# Mutating an antibody Fv against a DUF86 domain-containing protein

The starting design was a 223-residue antibody Fv set against a largely helical surface of its target, a DUF86 domain-containing protein from Coriobacteriia. All structures and binding changes described here were predicted by computation, and none was checked by measurement.

Target sequence: MNAKRDDLSRLQEIHDIILQTKRQLRALEFTRSRFCDPDNDEDDLIAEGIMNRVLRVTEEVGRLSDEVSQRYGFEKHAVLGVRNRLAHAYGDVDREIIWAVIEHDFDELLASCALYCEDNGLDLE

Starting design: VH: QVQLQESGPGLVKPSETLSLTCTVSGFSVIEHDLHWVRQAPGKGLEWLGVIEYGIMEYYNTPFTSRLTISVDTSKNQFSLKLSSVTAADTAVYYCARSDVTVIDHWGQGTLVTVSS VL: EIVLTQSPDFQSVTPKEKVTITCRASQSVNIFLHWYQQKPDQSPKLLIKHADRLESGIPSRFSGSGSGTDFTLTINSLEAEDAATYYCQQSKYYPYTFGQGTKLEIK

Predicted structure:
């Protein structure tokens, strides 16, 4: 499979995970305080699931080609840092940092995906 | 057609709460990032904060203790509440929508004067 | 937070001339820098997104360039209707920040 086809499928996955996560946070009314300081087992389990969404997004971004990453503003080194925190220090990770990723970096990634789509006449569904 | 329109009192007394509503059409308040930006007379633009997809708020640092941005999905509106206002809060207030990270649609703005 | 510094603060310009406005960020904002035009008593209007992408409906005499910390807005043949205040704005980091503005007047 050539590199362009791999990049498109990764961008599709990034886009889908981010939008699904935002929709689910909205549907559950899962606020920053419930994520960062859960006071029950259900919210703690949901927060772990959301951190897994961040991990999956960082893995897909890290696998984008250098051409796509540089052209569209994907910052792979910063993303790898977040991924490593989640993969190696899961219980010690500062949830406020992960929430900041969801809060802003997800939108930055969507913007970069949209630029790719604009240049290639595509629409990620 | 994407449209945003601010509404609320044009005059607020010092120490009270400034309360504004933005009515939107052409999209749902939970589908986009929605911003408040203000501009004091003769001054530049100041970003106040955002509510993302109806559930995630971020407020500019000077406003974290005074500002609340919230949505009303049934009316397709979002609002700003700024407590403990002073004359320094006199400004034109804009609501705005971003296409993800790029603010691309603005309301017409509403002047709020803080005066005794 | 990211400070955006525009230059010049003010410029009086003859129609048909080329105008260049710069924006410098206190640290890299990559391509996440946007330009707005604001005419008196009007809302800001998006001109350029992501450093160099012209917004739909904006005249082609406007262009943008740059990445990282140094950005430029260019008006290649100024028209009378371009008299306005121009702002750069970054979206790489919260809080979003605006430059202090550049006011263009027509001679």
């Amino acid at each position: 499979m050539n590199a362009k086809r791999d990049d498109l499928s990764r961008l599709q996955e990034i886009h889908d995970i981010i939008l699904q996560t935002k929709r689910q946070l909205r549907a559950l009314e899962f606020t920053r305080s419930r994520f960062c300081d859960p006071d029950n087992d259900e919210d703690d389990l949901i927060a772990e699931g959301i951190m897994n969404r961040v991990l999956r997004v960082t893995e897909e971004v890290g696998r984008l080609s250098d051409e796509v990453s540089q052209r569209y503003g994907f910052e792979k080194h910063a993303v790898l840092g977040v991924r490593n925190r989640l993969a190696h220090a899961y219980g010690d990770v500062d949830r406020e940092i992960i929430w900041a990723v969801i809060e802003h970096d997800f939108d930055e990634l969507l913007a970069s995906c949209a630029l790719y789509c604009e240049d290639n006449g595509l629409d990620l569904e | 057609q994407v449209q945003l329109q601010e509404s609320g009192p044009g005059l607020v007394k010092p120490s009270e709460t400034l309360s504004l509503t933005c009515t939107v059409s052409g999209f749902s308040v939970i589908e986009h990032d929605l911003h408040w930006v203000r501009q004091a007379p003769g001054k530049g633009l100041e970003w106040l904060g955002v509510i993302e997809y109806g559930i995630m708020e971020y407020y500019n640092t000077p406003f974290t203790s005074r500002l609340t941005i919230s949505v009303d999905t049934s009316k397709n509106q979002f609002s700003l509440k700024l407590s403990s206002v002073t004359a320094a809060d006199t400004a034109v207030y804009y609501c705005a929508r971003s296409d993800v990270t790029v603010i691309d649609h603005w309301g017409q703005g509403t002047l709020v004067t803080v005066s005794s | 937070e990211i400070v955006l510094t525009q230059s010049p603060d003010f410029q009086s310009v003859t129609p048909k001339e080329k105008v260049t406005i710069t924006c410098r960020a206190s640290q890299s904002v990559n391509i996440f820098l946007h330009w707005y035009q604001q005419k008196p008593d009007q809302s800001p209007k998006l001109l350029i997104k992501h450093a160099d992408r012209l917004e739909s409906g904006i005249p082609s005499r406007f262009s943008g360039s740059g990445s990282g910390t140094d950005f430029t807005l260019t008006i290649n043949s100024l028209e009378a209707e371009d008299a306005a205040t121009y702002y750069c704005q970054q979206s790489k980091y919260y809080p979003y920040t605006f430059g202090q503005g550049t006011k263009l007047e027509i001679k």

Residues are numbered sequentially along each chain, not by an antibody scheme. Heavy-chain and light-chain residues are the binder's, and all others are the target's.

On the heavy-chain side, CDR-H1 rested against target R26, CDR-H2 against K22, W99 and E103, and CDR-H3 against D107, L110 and A111. On the light-chain side, CDR-L1 met target Y72, G73, E75 and E108, CDR-L2 met L115, E118 and D119, and CDR-L3 met E75, E103, H104 and E108. Each mutant was made from the best design available at the time, called the template, and was compared with it.

(1) Heavy-chain G54P and light-chain Y94L, when placed in the starting design, favorably shifted predicted binding. In CDR-H2, glycine had made no lasting contact, whereas proline lay against target R26 and E29. In CDR-L3, tyrosine had covered target E103 and H104, and leucine only grazed H104. Heavy-chain E52 gained a salt bridge to target R26, heavy-chain Y53 a hydrogen bond to target E29, and heavy-chain I55 a backbone hydrogen bond to target W99, although some earlier packing against K22, R26 and E103 was lost. Proline may have stiffened the loop in a useful shape, but neither mutation was tested alone. Both were carried forward.

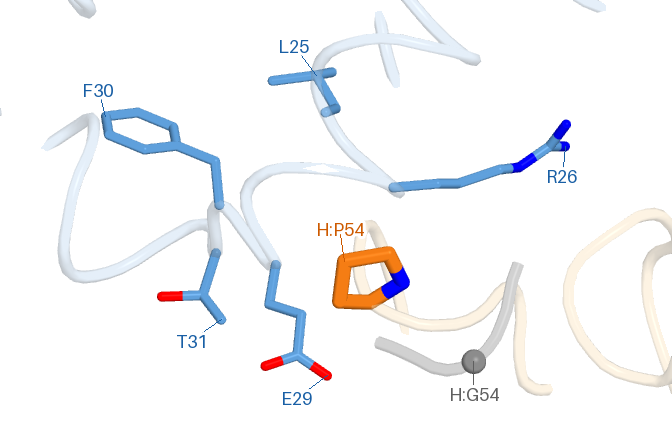
Heavy-chain G54P near target R26 and E29, with the old binder laid onto the new pose, the old residue in gray, the new in orange and target residues in blue. Dashes in these pictures mark polar contacts in a single prediction; the text counts only contacts that most of the models share.

(2) The binder was altered by heavy-chain Y58L, and its predicted grip on the target was thereby tightened. Neither the template's tyrosine nor the new leucine held a consistent contact from this CDR-H2 position, although light-chain Y96 came to rest against target H104. The effect was presumably indirect, and the contacts did not establish its cause. This mutant became the template.

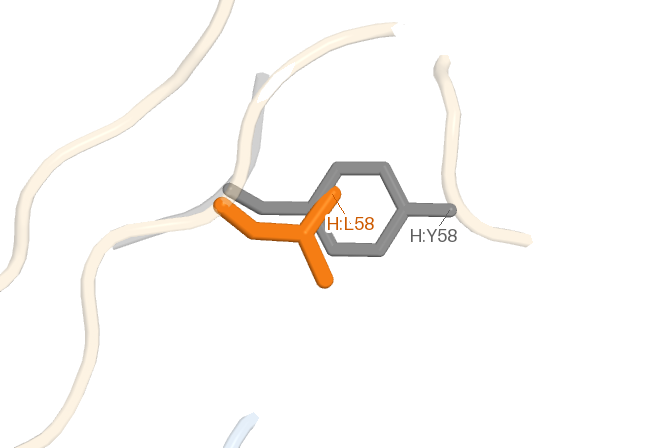
Heavy-chain Y58L, with no target residue near enough to be drawn.

(3) When it came to heavy-chain I55H, predicted binding got worse. In CDR-H2, isoleucine had nestled against target L25, W99 and E103 and made the backbone hydrogen bond to W99. Histidine lay against target E29 and T31 instead. Some packing appeared elsewhere, but the hydrogen bonds of heavy-chain I30 and Y53 disappeared. The largely nonpolar patch at target L25 and W99 probably suited an aliphatic side chain better than a polar ring. Isoleucine was kept.

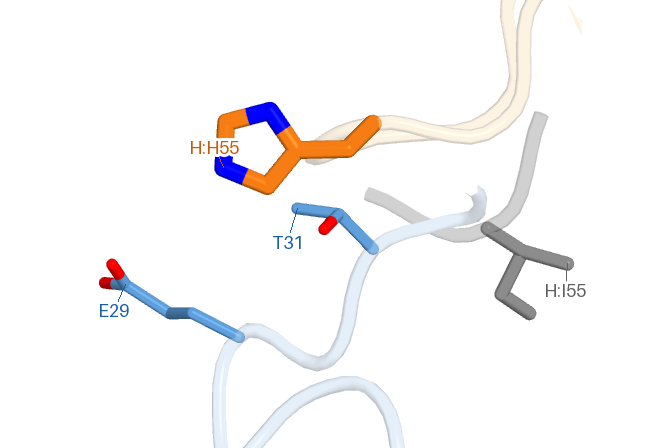
Heavy-chain I55H with target E29 and T31, the old binder laid onto the new pose.

(4) Light-chain K92Y was tried, and binding dropped sharply, according to the model. This CDR-L3 lysine had formed salt bridges with target E75 and E108 and a backbone hydrogen bond to H104. The mutant could not be placed reliably on the target, so its contacts were uncertain. A likely explanation was that a neutral, bulky ring could not replace a positive charge between acidic side chains. The template was retained.

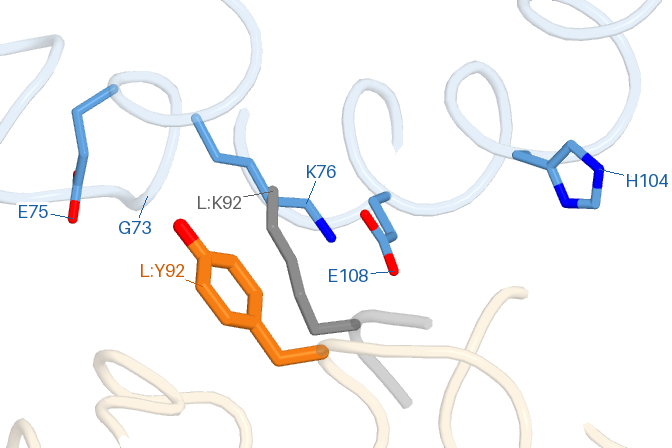
Light-chain K92Y with target E75, H104 and E108.

(5) Predicted affinity after heavy-chain V100L stood above that of the template. Both side chains reached from CDR-H3 to target L110 and A111, and the only contact change was that light-chain Y96 eased away from target H104. Leucine, longer by one carbon, may have fitted this nonpolar stretch of helix more closely, although it gained no new partner. The mutation was carried forward.

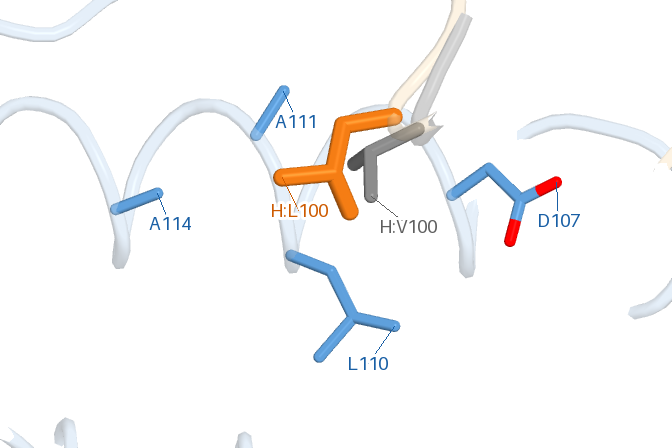
Heavy-chain V100L with target D107, L110, A111 and A114.

(6) With light-chain I31V and F32N, predicted affinity was severely compromised. In CDR-L1, isoleucine had lain against target Y72 and G73, whereas valine merely brushed L115. Asparagine replaced the phenylalanine's packing against target E108 with a hydrogen bond, and heavy-chain T101 also lost its packing there. The new bond apparently did not repay the lost surface, but the cost could not be divided between the mutations. Neither was kept.

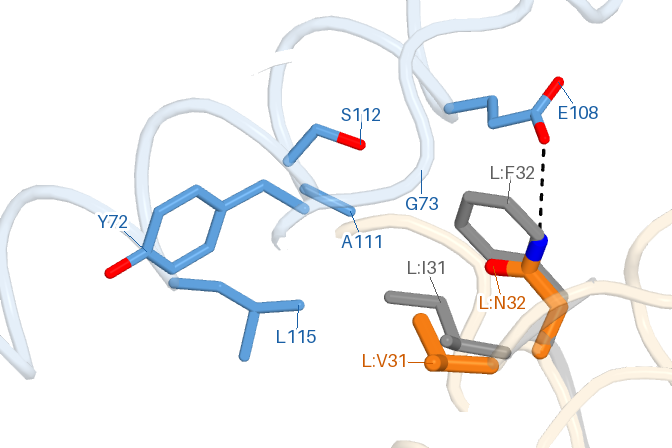
Light-chain I31V and F32N with target Y72, G73, E108 and L115.

(7) Heavy-chain E31D, when placed in the template, left predicted binding about where it was. Glutamate and aspartate each made only glancing contact with target R26 from CDR-H1. Shortening a peripheral side chain while preserving its charge seemed to matter little, and the template stayed as it was.

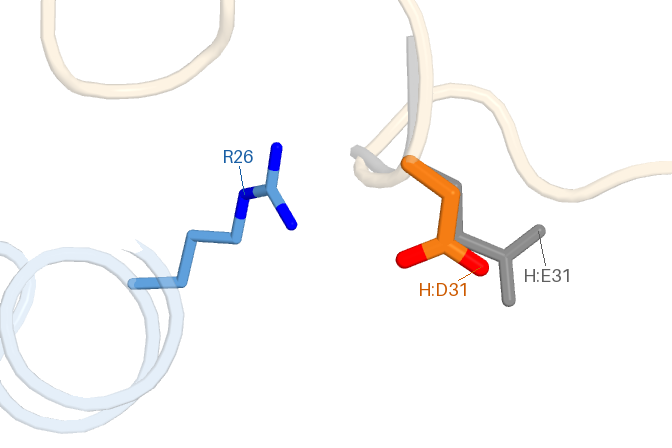
Heavy-chain E31D with target R26.

(8) The binder was altered by light-chain R53N, and its modelled grip was greatly loosened. The CDR-L2 arginine had lain along target L115 and formed salt bridges with E118 and D119. Asparagine still touched L115 and hydrogen-bonded to E118, but it carried no charge. Since no other contacts changed, the result pointed to charge pairing as the main contribution of this position. Arginine was retained.

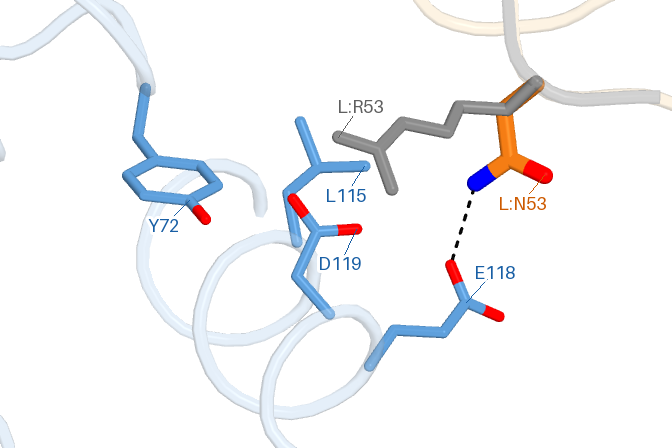
Light-chain R53N with target Y72, L115, E118 and D119.

(9) As for light-chain Y96R, predicted binding stayed roughly where it was. The CDR-L3 tyrosine had only skimmed target H104, and arginine found no stable partner. Heavy-chain I55 gained contact with target I102, while light-chain K92 lost its backbone hydrogen bond to target H104. An unpaired positive charge apparently offered little, even near an acidic surface. The mutation was not adopted.

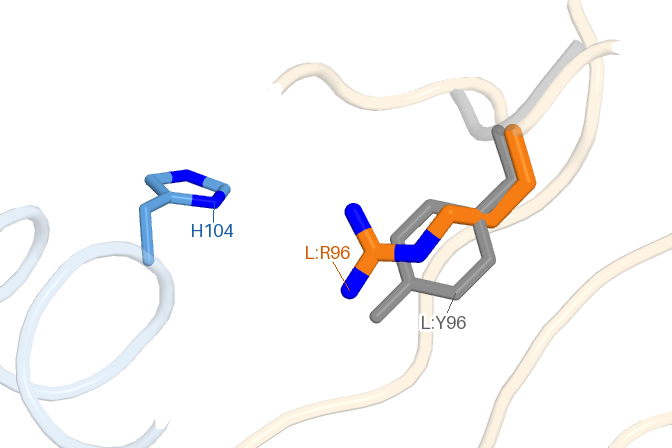
Light-chain Y96R with target H104.

(10) Heavy-chain T101R and light-chain L94Q were tried together, and binding fell in the model. In CDR-H3, arginine kept the threonine's packing against target D107 and E108, adding a salt bridge to E108 and a hydrogen bond to the H104 backbone. In CDR-L3, glutamine hydrogen-bonded to target H104, against which leucine had by then settled. Although some packing formed elsewhere, light-chain I31 left target Y72 and G73, and heavy-chain I55 left target E103. These losses, or the cost of stripping water from polar groups, may have outweighed the new bonds. Both mutations were set aside.

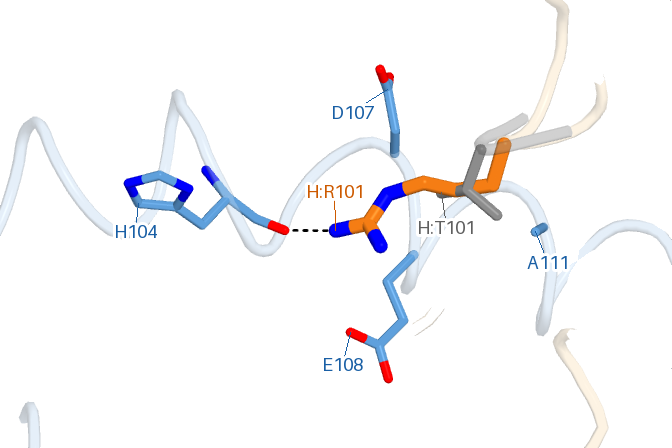
Heavy-chain T101R with target H104, D107, E108 and A111.

(11) Computed affinity after heavy-chain Y53K stood below that of the template. The CDR-H2 tyrosine had hydrogen-bonded to target E29, whereas lysine only grazed K22 and R26. Heavy-chain I55 and light-chain K92 also lost some packing. Lysine might in principle have paired with target E29, but it lay near like charges, which probably compounded the loss of the hydrogen bond. Tyrosine was kept.

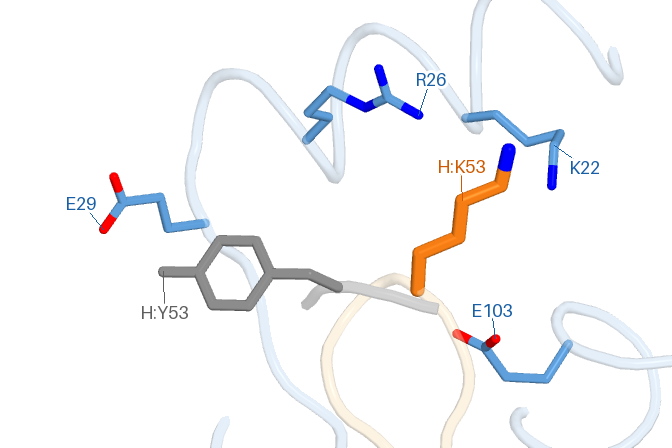
Heavy-chain Y53K with target K22, R26, E29 and E103.

(12) With heavy-chain L100P, expected affinity was essentially unaltered. Leucine had contacted target L110 and A111, and proline contacted D107 and A111. Heavy-chain T101 lost its packing against target E108, while new packing formed elsewhere against target G73, I102 and H104. The gains and losses may have cancelled. Leucine remained in the template.

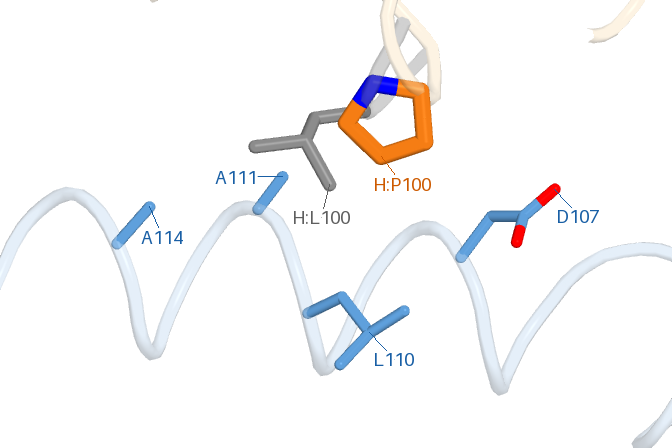
Heavy-chain L100P with target D107, L110, A111 and A114.

(13) Heavy-chain Y53R and light-chain F32K, when placed in the template, caused a large unfavorable shift in predicted binding. Lysine preserved the phenylalanine's contact with target E108 and added a salt bridge to it, with hydrogen bonds to its backbone and to S112. Arginine, however, gave up the tyrosine's bond to target E29 and scarcely reached R26. Heavy-chain E52 lost its salt bridges to target K22 and R26, and heavy-chain I30 its backbone bond to target R26. Disruption of this basic patch may have outweighed the gains around E108, although neither mutation was isolated. The template was retained.

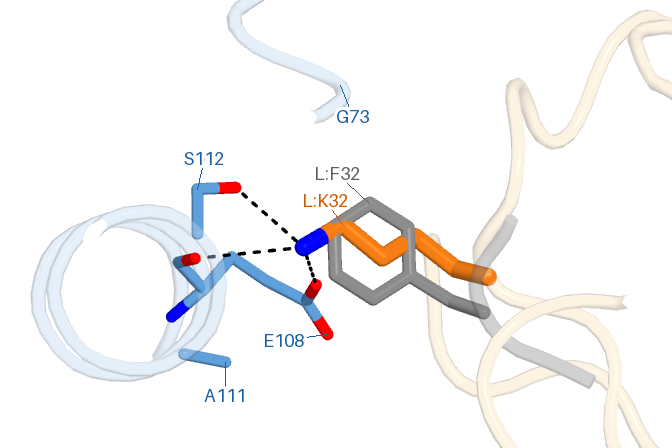
Light-chain F32K with target G73, E108, A111 and S112.

(14) The binder was altered by heavy-chain T101G and light-chain N30S, and its predicted grip was much loosened. Glycine, lacking a side chain, lost the threonine's contacts with target D107 and E108. In CDR-L1, serine lost the asparagine's hydrogen bond to target E75 and lightly touched G73, from which light-chain I31 withdrew. Both smaller residues appeared to fall short of their partners, and either could have caused the decline. Neither was carried forward.

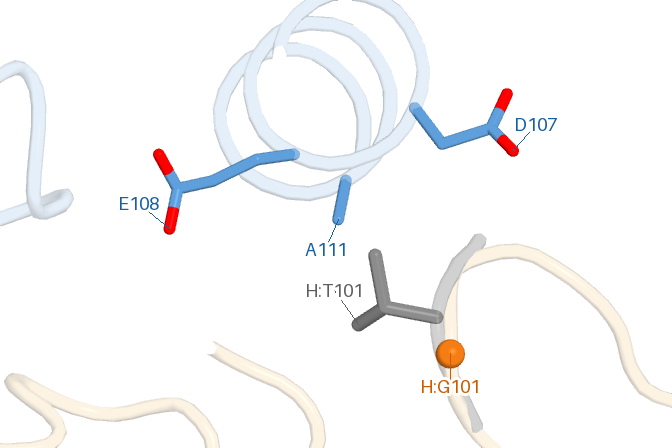
Heavy-chain T101G with target D107, E108 and A111.

(15) When it came to light-chain F32M, modelled binding got worse. Methionine lay against target E108 as phenylalanine had, but the adjacent light-chain I31 lost contact with target Y72 and G73. This suggested that the rigid ring helped to position its neighbor in a way that a flexible side chain did not. Phenylalanine was kept.

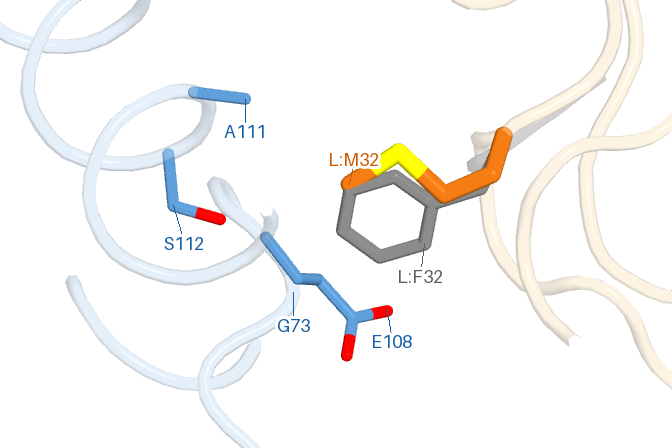
Light-chain F32M with target G73, E108, A111 and S112.

(16) Heavy-chain E52Y and light-chain F32P were tried, and binding dropped, by the model's estimate. In CDR-H2, tyrosine removed a negative charge close to target D107, but it exchanged salt bridges with K22 and R26 for a hydrogen bond to R26. Heavy-chain Y53 and I55 lost their hydrogen bonds, and heavy-chain P54 parted from target R26. The new CDR-L1 proline still touched target E108. The lost contacts implicated CDR-H2, though a cost from replacing phenylalanine could not be excluded. The template was unchanged.

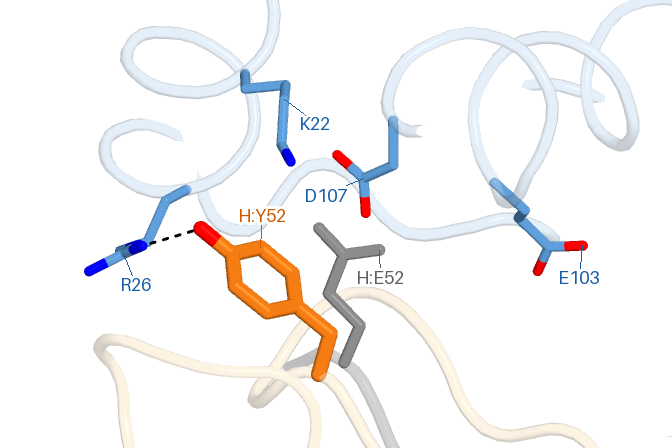
Heavy-chain E52Y with target K22, R26, E103 and D107.

(17) Predicted affinity after light-chain L94M stood about level with that of the template. Leucine had rested against target H104, and methionine made only slight contact with it. Close packing from this CDR-L3 position therefore seemed to contribute little. Leucine was retained.

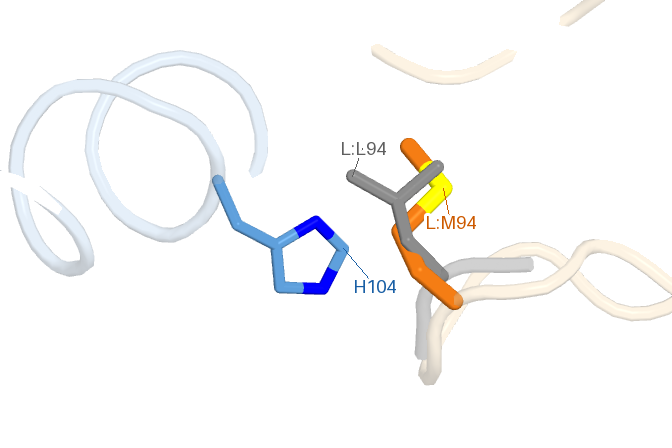
Light-chain L94M with target H104.

The best design overall was mutant 5, which carried heavy-chain G54P, Y58L and V100L together with light-chain Y94L. It was predicted to bind far better than the starting design, and its interface was modelled with confidence.

Final design: VH: QVQLQESGPGLVKPSETLSLTCTVSGFSVIEHDLHWVRQAPGKGLEWLGVIEYPIMELYNTPFTSRLTISVDTSKNQFSLKLSSVTAADTAVYYCARSDLTVIDHWGQGTLVTVSS VL: EIVLTQSPDFQSVTPKEKVTITCRASQSVNIFLHWYQQKPDQSPKLLIKHADRLESGIPSRFSGSGSGTDFTLTINSLEAEDAATYYCQQSKYLPYTFGQGTKLEIK

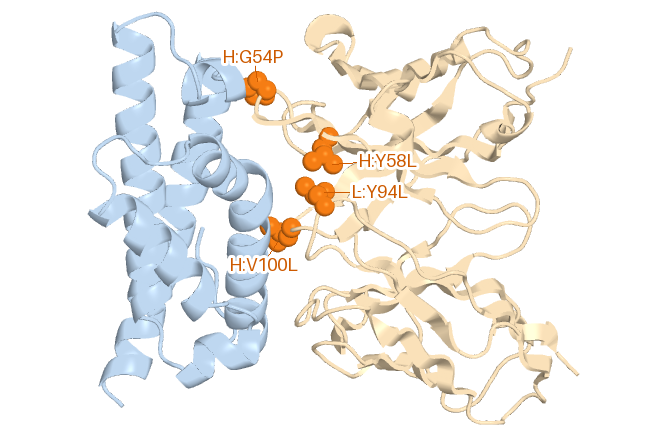
The whole final complex, with the target in pale blue, the binder in pale orange and side chains that differ from the start as orange spheres.

For this target, the predictions most clearly favored positive side chains placed directly against acidic pairs: light-chain K92 at target E75 and E108, and light-chain R53 at target E118 and D119. They also favored aliphatic side chains on nonpolar patches, with heavy-chain I55 at target L25 and W99, and heavy-chain L100 at target L110 and A111, where proline did about as well. Aromatic residues were preferred at heavy-chain Y53, which hydrogen-bonded to target E29, and at light-chain F32, against target E108. Leucine was preferred to tyrosine at heavy-chain position 58, for reasons that remained unclear.

Paired mutations gave less certain support to an acid at heavy-chain 52, proline at heavy-chain 54, threonine at heavy-chain 101, and asparagine and isoleucine at light-chain 30 and 31. Heavy-chain 31 and light-chain 94 and 96 each tolerated a substitution. The predictions argued against neutralizing the paired charges, placing positive residues beside target K22 and R26, shortening side chains until they lost their partners, and adding polar bonds at the expense of established contacts.